# Editing a minibinder against a Pyrobaculum Family 562 protein

How does a helical binder fit a surface that mixes oily side chains with charges and amides? The site on this Family 562 protein from Pyrobaculum sets tryptophan, leucine and isoleucine among glutamates and glutamines. Covering the nonpolar groups releases ordered water, but polar groups that lose their water need new partners.

Target sequence: MYSLAHIVKCPICGIEFKPVIESVKDGETEVVCPNGHVFTIFVNNSESVLDCEIRDWERFGLLPQATQQAVLEAIQSGRVPSDLQTLMRRLKETGIVVCT

Starting minibinder, 72 residues: QSKEELIALALSQLEKAINTPSPKKALFYFKNFRGIIKQRIKKEKDKKELIAIYIIGTILFIISFIKKILSQ

The two are predicted to dock like this:
């Protein structure tokens, strides 16, 4: 079971929630809102911030301070802004950020 | 990155941990503080300063965390 990195809005009732899914794969997946409505969202694997931590603080510390703060807030909140998605993917690929 | 820069980063995380009213966010920032110090201790020949920062920072965090819990 995985929590996705971002909050989604149910198109039927408008409730905002953080989806939980059984697997994290690129592509469309079905989610169920708290009110029981089923709808499809697109999942990009690089957008997932399931349970992440900074593994290499030395390399992370070389980023601009504003960028460091934005990444830490994304990890804490589980939601990656669209303008950070490429960076987060690179941080995960390089081992600076590790997710389970 | 120098030891001084990593210590400054660790202290910035501790400051956030102490100052946030949210226990969940506080634990997140305190985990970061611990991680930075522990990572540097592995590389450092003279660990006394880092150990002192870790101990003092942990005590300060615990005091602040209890205050957050009592405010809930």
């Amino acid at each position: 079971m995985y929590s996705l990195a971002h909050i989604v809005k149910c198109p039927i009732c408008g409730i905002e929630f953080k989806p939980v899914i059984e697997s994290v794969k690129d592509g469309e997946t079905e989610v169920v809102c708290p009110n029981g409505h089923v709808f499809t969202i697109f999942v990009n694997n690089s957008e997932s911030v399931l349970d992440c931590e900074i593994r290499d603080w030395e390399r992370f510390g070389l980023l601009p301070q504003a960028t460091q703060q934005a990444v830490l807030e994304a990890i804490q909140s589980g939601r990656v802004p669209s303008d950070l998605q490429t960076l987060m993917r690179r941080l995960k690929e390089t081992g600076i950020v590790v997710c389970t | 990155q120098s030891k001084e820069e990593l210590i400054a980063l660790a202290l910035s995380q501790l400051e956030k941990a102490i100052n946030t009213p949210s226990p969940k966010k506080a634990l997140f920032y305190f985990k970061n503080f611990r991680g930075i110090i522990k990572q540097r201790i592995k590389k450092e020949k003279d660990k006394k300063e880092l150990i002192a920062i870790y101990i003092i920072g942990t005590i300060l965090f615990i005091i602040s965390f209890i205050k957050k819990i009592l405010s809930q």

All structures and all gains or losses in binding are computed predictions, unconfirmed by experiment. Each trial edits the running best, initially the starting design, and is compared with it. Target residues are labelled as such, and all others belong to the binder.

## K25N and N32I

What do K25N and N32I do in helix 2? The predicted effect is negative, so the starting design stays. Lys25 originally rests against target Gln76, and Asn32 against target Trp57. Isoleucine might seem a natural neighbor for tryptophan, but the variant cannot be placed reliably, leaving the cause open.

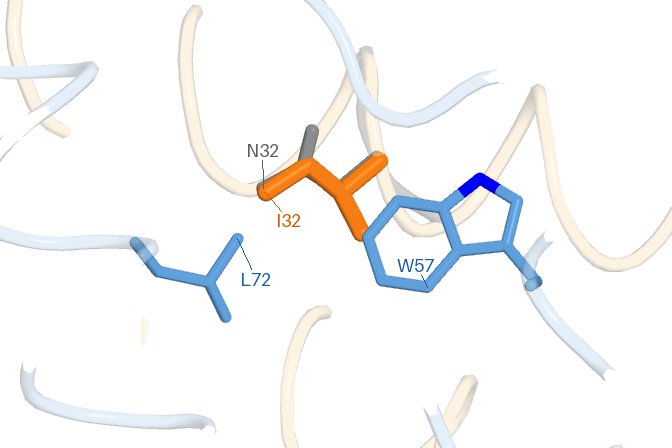
N32I near target Trp57 and Leu72, with the variant overlaid on the earlier pose, the old side chain gray, the new one orange and target residues blue. Only one of the repeated predictions is pictured each time, with dashes for its possible hydrogen bonds; the text follows the consensus of the predictions, so the two can differ.

## Q1N and G35K

How does the design respond to Q1N and G35K? It shows a predicted gain and becomes the running best. Gly35 only grazes target Trp57, whereas Lys35 reaches from helix 2 to form a salt bridge with target Glu53. At the chain's tip, Gln1 brushes target Glu58 and Gly61, and Asn1 has no stable partner. The new charge pair is the likelier contributor, though neither edit is tested alone.

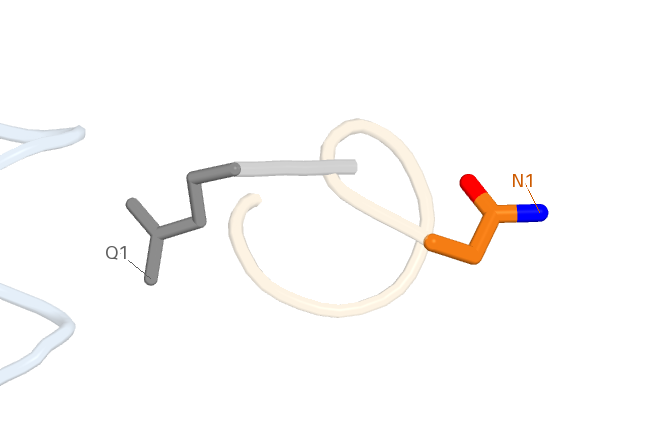
Q1N, with the old binder overlaid on the new pose and no target residue near enough to draw.

## K25Q and K35F

What if K25Q and K35F replace two lysines? The variant scores below the running best and is dropped. Gln25 still meets target Gln76, while Phe35 trades the salt bridge for packing against target Arg55 and Trp57. Lys31 pairs with target Glu53 instead and Gln13 reaches target Trp57, but Gln39 loses its hydrogen bond to that tryptophan's backbone. The added packing may not repay these polar changes.

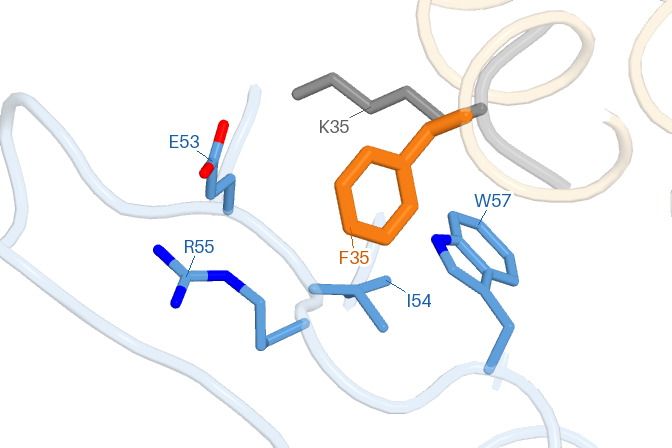
K35F beside target Glu53, Arg55 and Trp57.

## L9W and I36T

Do L9W and I36T help or hurt? They are expected to hurt badly, and neither is kept. Leu9 in helix 1 and Ile36 in helix 2 both lie against target Trp57. Enlarging one while making the other smaller and more polar could spoil the fit around the ring, although no dependable arrangement emerges to show this.

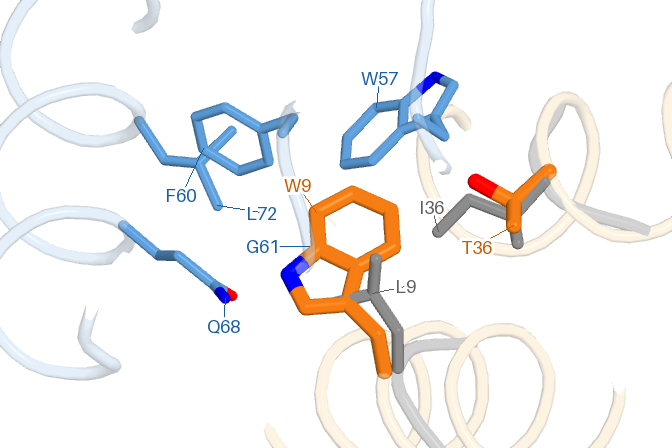
L9W and I36T overlaid on the earlier pose, near target Trp57, Phe60 and Leu72.

## S12R and Q13L

What follows from S12R and Q13L in helix 1? The model finds this design more likely to bind, and both edits carry forward. Ser12 has no lasting contact, but the longer Arg12 lies along target Gln65 and hydrogen-bonds to target Gln68. Leu13 meets target Trp57, where Gln13 only skims target Leu72. Target Gln69 also gains packing from Lys16 and a hydrogen bond from Tyr29, so several contacts may share the credit.

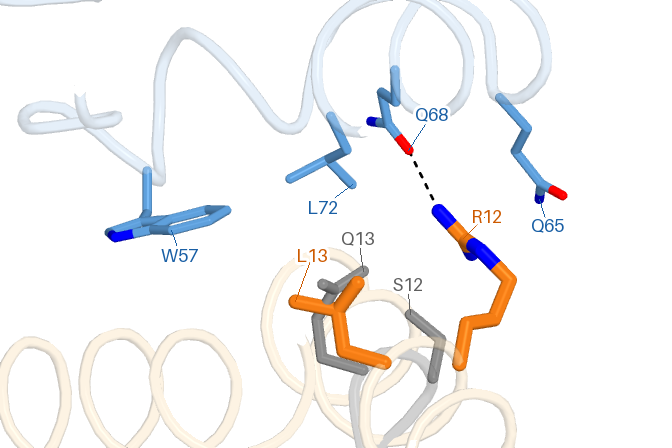
S12R and Q13L with target Trp57, Gln65, Gln68 and Leu72.

## L13I and K43R

How do the conservative edits L13I and K43R fare? They bring a predicted loss and are set aside. Ile13 keeps target Trp57 and, along with Tyr29, picks up target Leu72. Arg43 preserves the salt bridge to target Glu58 but lacks the packing that Lys43 makes there. Side-chain shape may matter, but the contacts offer no clear explanation.

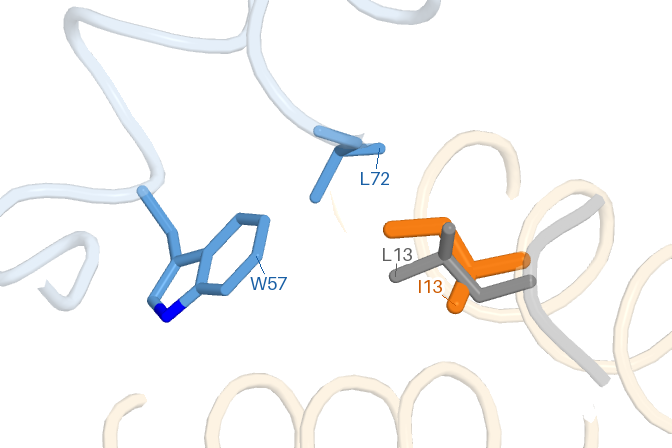
L13I beside target Trp57 and Leu72.

## L9M and Y29F

Where do L9M and Y29F leave the design? It scores far below the running best, which stands. Before the edits, Leu9 touches target Trp57 and Phe60, and Tyr29 in helix 2 hydrogen-bonds to target Gln69. Methionine is more flexible than leucine, and phenylalanine lacks tyrosine's hydroxyl. Either could matter, but the variant's placement is uncertain.

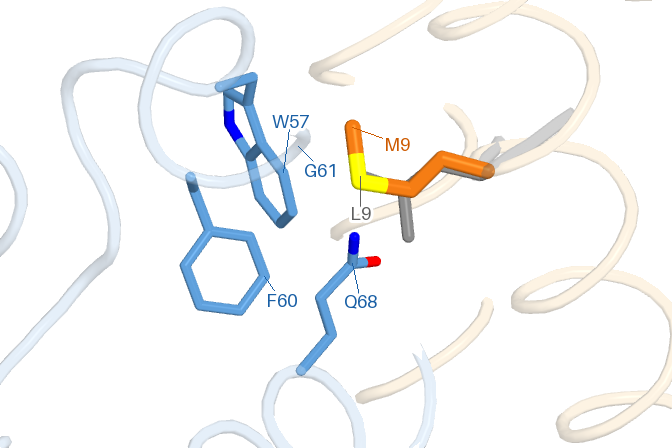
L9M near target Trp57, Phe60, Gly61 and Gln68.

## L13N and K16Q

What happens when L13N and K16Q put two amides in helix 1? The predicted effect is positive, giving a new running best. Asn13 gives up leucine's contact with target Trp57 and only brushes target Leu72, against which Tyr29 now settles. Gln16 keeps the hydrogen bond to target Gln69 without lysine's packing or charge. These contacts do not readily explain the gain, but position 13 apparently need not be hydrophobic.

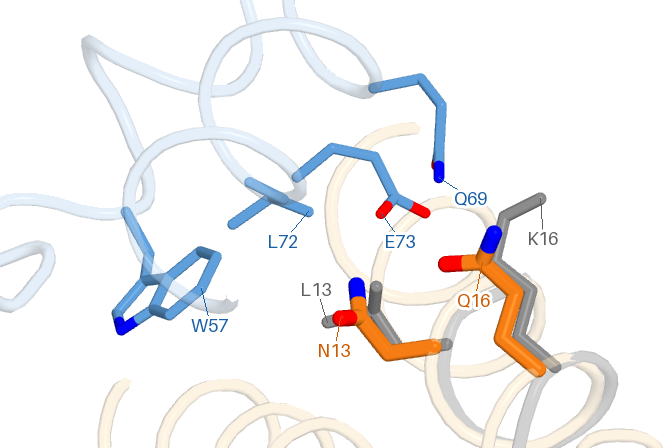
K16Q and L13N with target Trp57, Gln69, Leu72 and Glu73.

## L6I and T58K

What comes of L6I in helix 1 and T58K in helix 3? The predicted effect is about neutral, and the running best is unchanged. Leu6 touches target Trp57 and Glu58, Ile6 only the latter, and binder position 58 has no steady contact either way. Asn1 and Gln39 gain hydrogen bonds to the backbones of target Glu58 and Arg55, respectively. Perhaps offsetting this, Leu9 stops packing against target Trp57, and Lys43 against target Glu58.

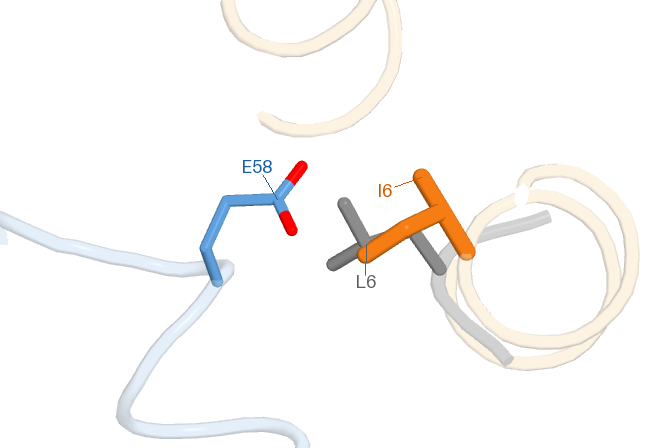
L6I beside target Glu58, with the old binder overlaid on the new pose.

## R12H and N32W

How does the site take the rings introduced by R12H and N32W? The predicted loss is large, and both are discarded. Histidine may fall short of target Gln65 and Gln68, which Arg12 reaches, and tryptophan may crowd target Trp57 where Asn32 fits. Without a trustworthy model of the complex, both ideas remain inferences.

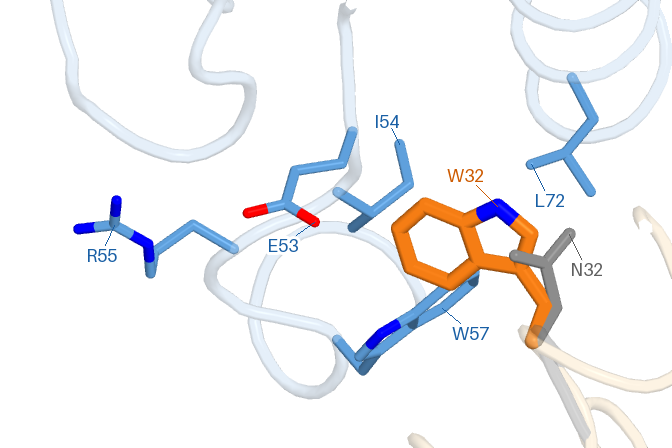
N32W overlaid on the earlier pose, near target Glu53, Arg55, Trp57 and Leu72.

## L9T and Y29K

Is binding more or less likely with L9T and Y29K? By the model it is far less likely, so neither stays. Leu9 covers part of target Trp57, and Tyr29 part of target Leu72. A small alcohol and a charged amine plausibly suit those nonpolar surfaces poorly, though the new contacts cannot be assigned.

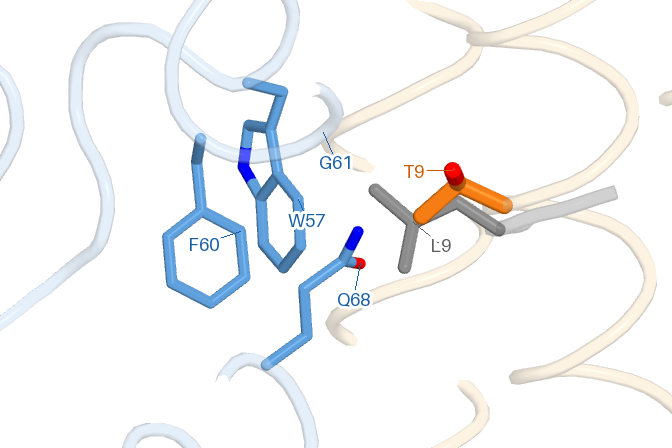
L9T near target Trp57, Phe60, Gly61 and Gln68.

## F28L and N32W

What results from pairing F28L with N32W? The pair is expected to hurt greatly and is rejected. Phe28 spans target Leu72, Ile75 and Gln76, a patch that leucine may cover less fully. No reliable binding geometry emerges. A second large loss with tryptophan replacing Asn32 suggests crowding at target Trp57, without isolating that edit.

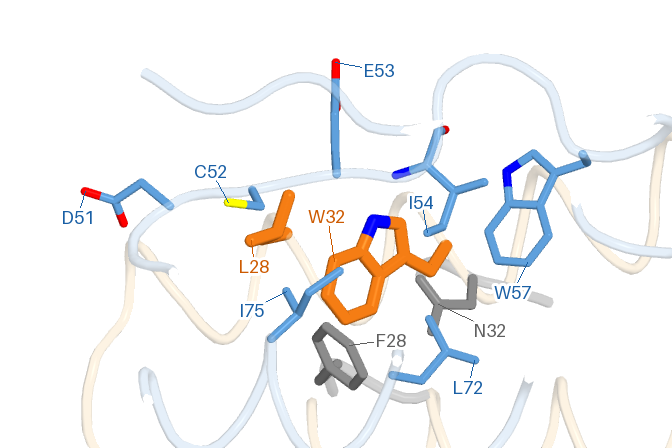
N32W and F28L near target Glu53, Trp57, Leu72 and Ile75.

## N13M and K25W

Which way do N13M and K25W move the prediction? The variant scores far below the running best and is not kept. Met13 packs against target Leu72, which Asn13 hardly reaches, while Tyr29 loses its contact there. Trp25 retains lysine's contact with target Gln76 and adds target Glu73. Displacing Tyr29 or removing a positive charge near a glutamate might outweigh the extra packing.

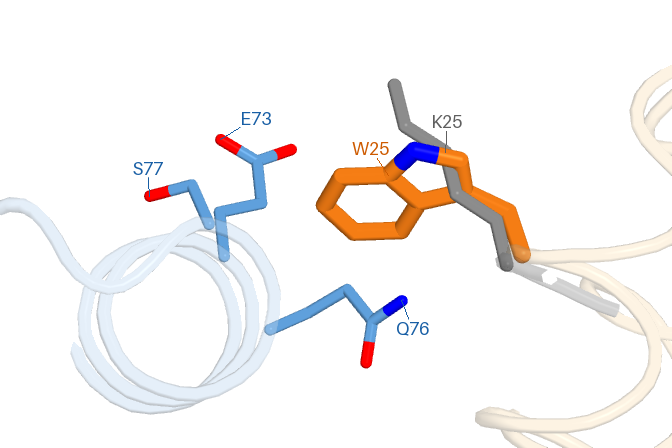
K25W beside target Glu73, Gln76 and Ser77.

## L9F and Q16E

What is the effect of L9F with Q16E? It is a large predicted loss, leaving the running best in place. Phenylalanine may be too bulky for Leu9's spot against target Trp57. Glutamate replaces the amide that hydrogen-bonds to target Gln69, bringing negative charge to an already acidic site. The variant's position is too uncertain to check either idea.

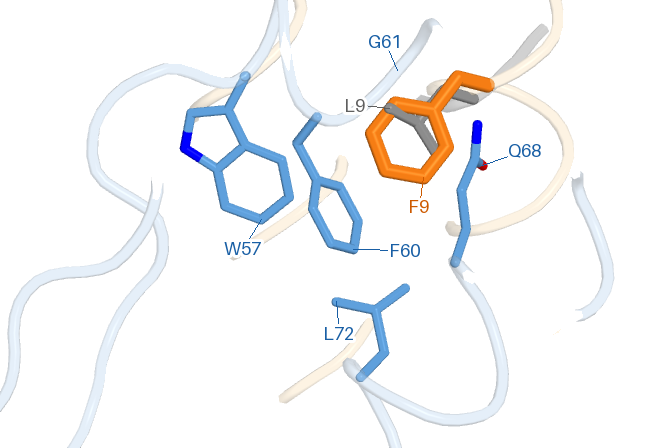
L9F near target Trp57, Phe60, Gln68 and Leu72.

## L6I and L27R

How does L6I do alongside L27R? The design scores above the running best and replaces it. As before, Ile6 keeps target Glu58, positions 6 and 9 lose their packing against target Trp57, and Asn1 and Gln39 gain hydrogen bonds to the target backbone. Position 27 in helix 2 has no persistent contact as leucine or arginine, so contacts do not explain why this pair outdoes L6I with T58K. Longer-range attraction or an effect on the binder's fold is possible.

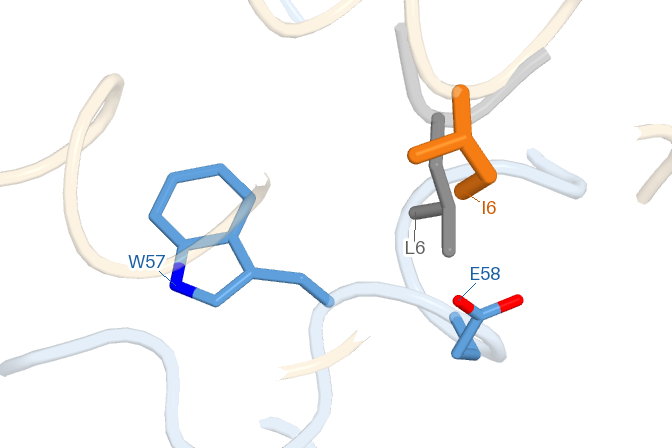
L6I with target Trp57 and Glu58.

## R12Y and Q39S

What do the hydroxyl-bearing replacements R12Y and Q39S bring? Their predicted effect is negative, and they are dropped. Tyr12 lies against target Gln69 and Leu72 instead of arginine's partners, target Gln65 and Gln68. Ser39 merely grazes target Glu58, losing glutamine's hydrogen bonds to the target backbone and its packing against target Trp57. Gln16 loses its bond to target Gln69, and Tyr29 leaves target Leu72. Leu9 gains target Trp57, Phe60 and Gln68, apparently without making up the difference.

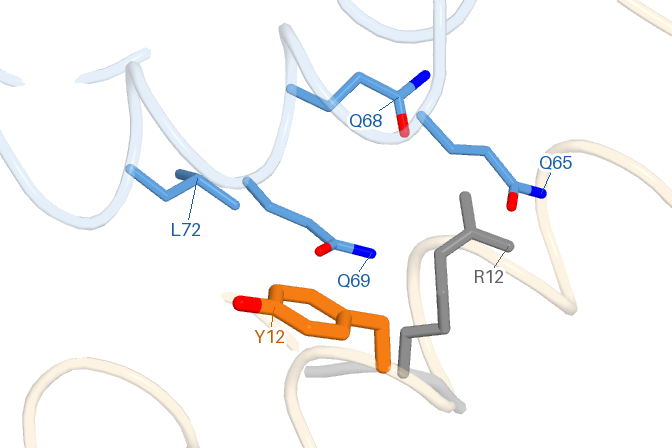
R12Y among target Gln65, Gln68, Gln69 and Leu72.

## What this target wants from a binder

The overall best design carries Q1N, L6I, S12R, Q13N, K16Q, L27R and G35K. It shows a large predicted gain over the start, and its interface is modelled with confidence.

Final sequence: NSKEEIIALALRNLEQAINTPSPKKARFYFKNFRKIIKQRIKKEKDKKELIAIYIIGTILFIISFIKKILSQ

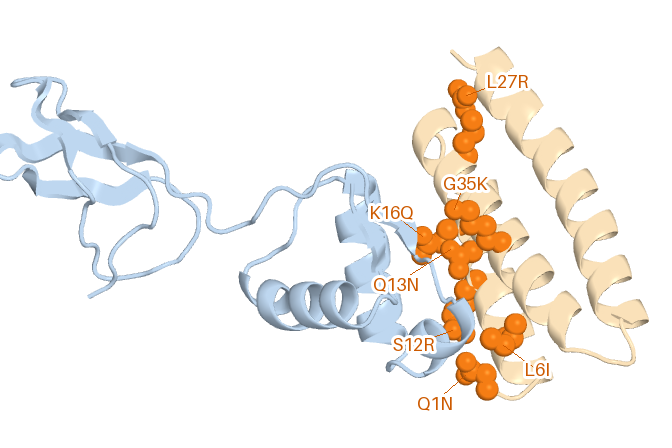
The final complex, with the target pale blue, the binder pale orange and side chains that differ from the start as orange spheres.

The predictions favor modestly sized side chains around target Trp57, supplied by Asn32, Ile36 and Gln39. Aromatic rings suit the neighboring patch, where Phe28 covers target Leu72, Ile75 and Gln76, Tyr29 joins it at target Leu72, and Lys25 borders it at target Gln76.

Around this core, the predictions favor polar groups with enough reach. Positive Lys35 pairs with target Glu53, and Arg40 and Lys43 with target Glu58. Arg12 and Gln16 hydrogen-bond to target Gln68 and Gln69, respectively. Amides also engage the backbone: Gln39 at target Arg55 and Trp57, and Asn1 at target Glu58.

The predictions disfavor tryptophan at position 32 and trading salt bridges or hydrogen bonds for aromatic packing at positions 35 and 12. They also favor keeping Leu9, since every variant replacing it shows a large predicted loss, even though it has no steady target contact in the final complex. Because all edits come in pairs, these preferences are inferred patterns, and no single edit's effect is established.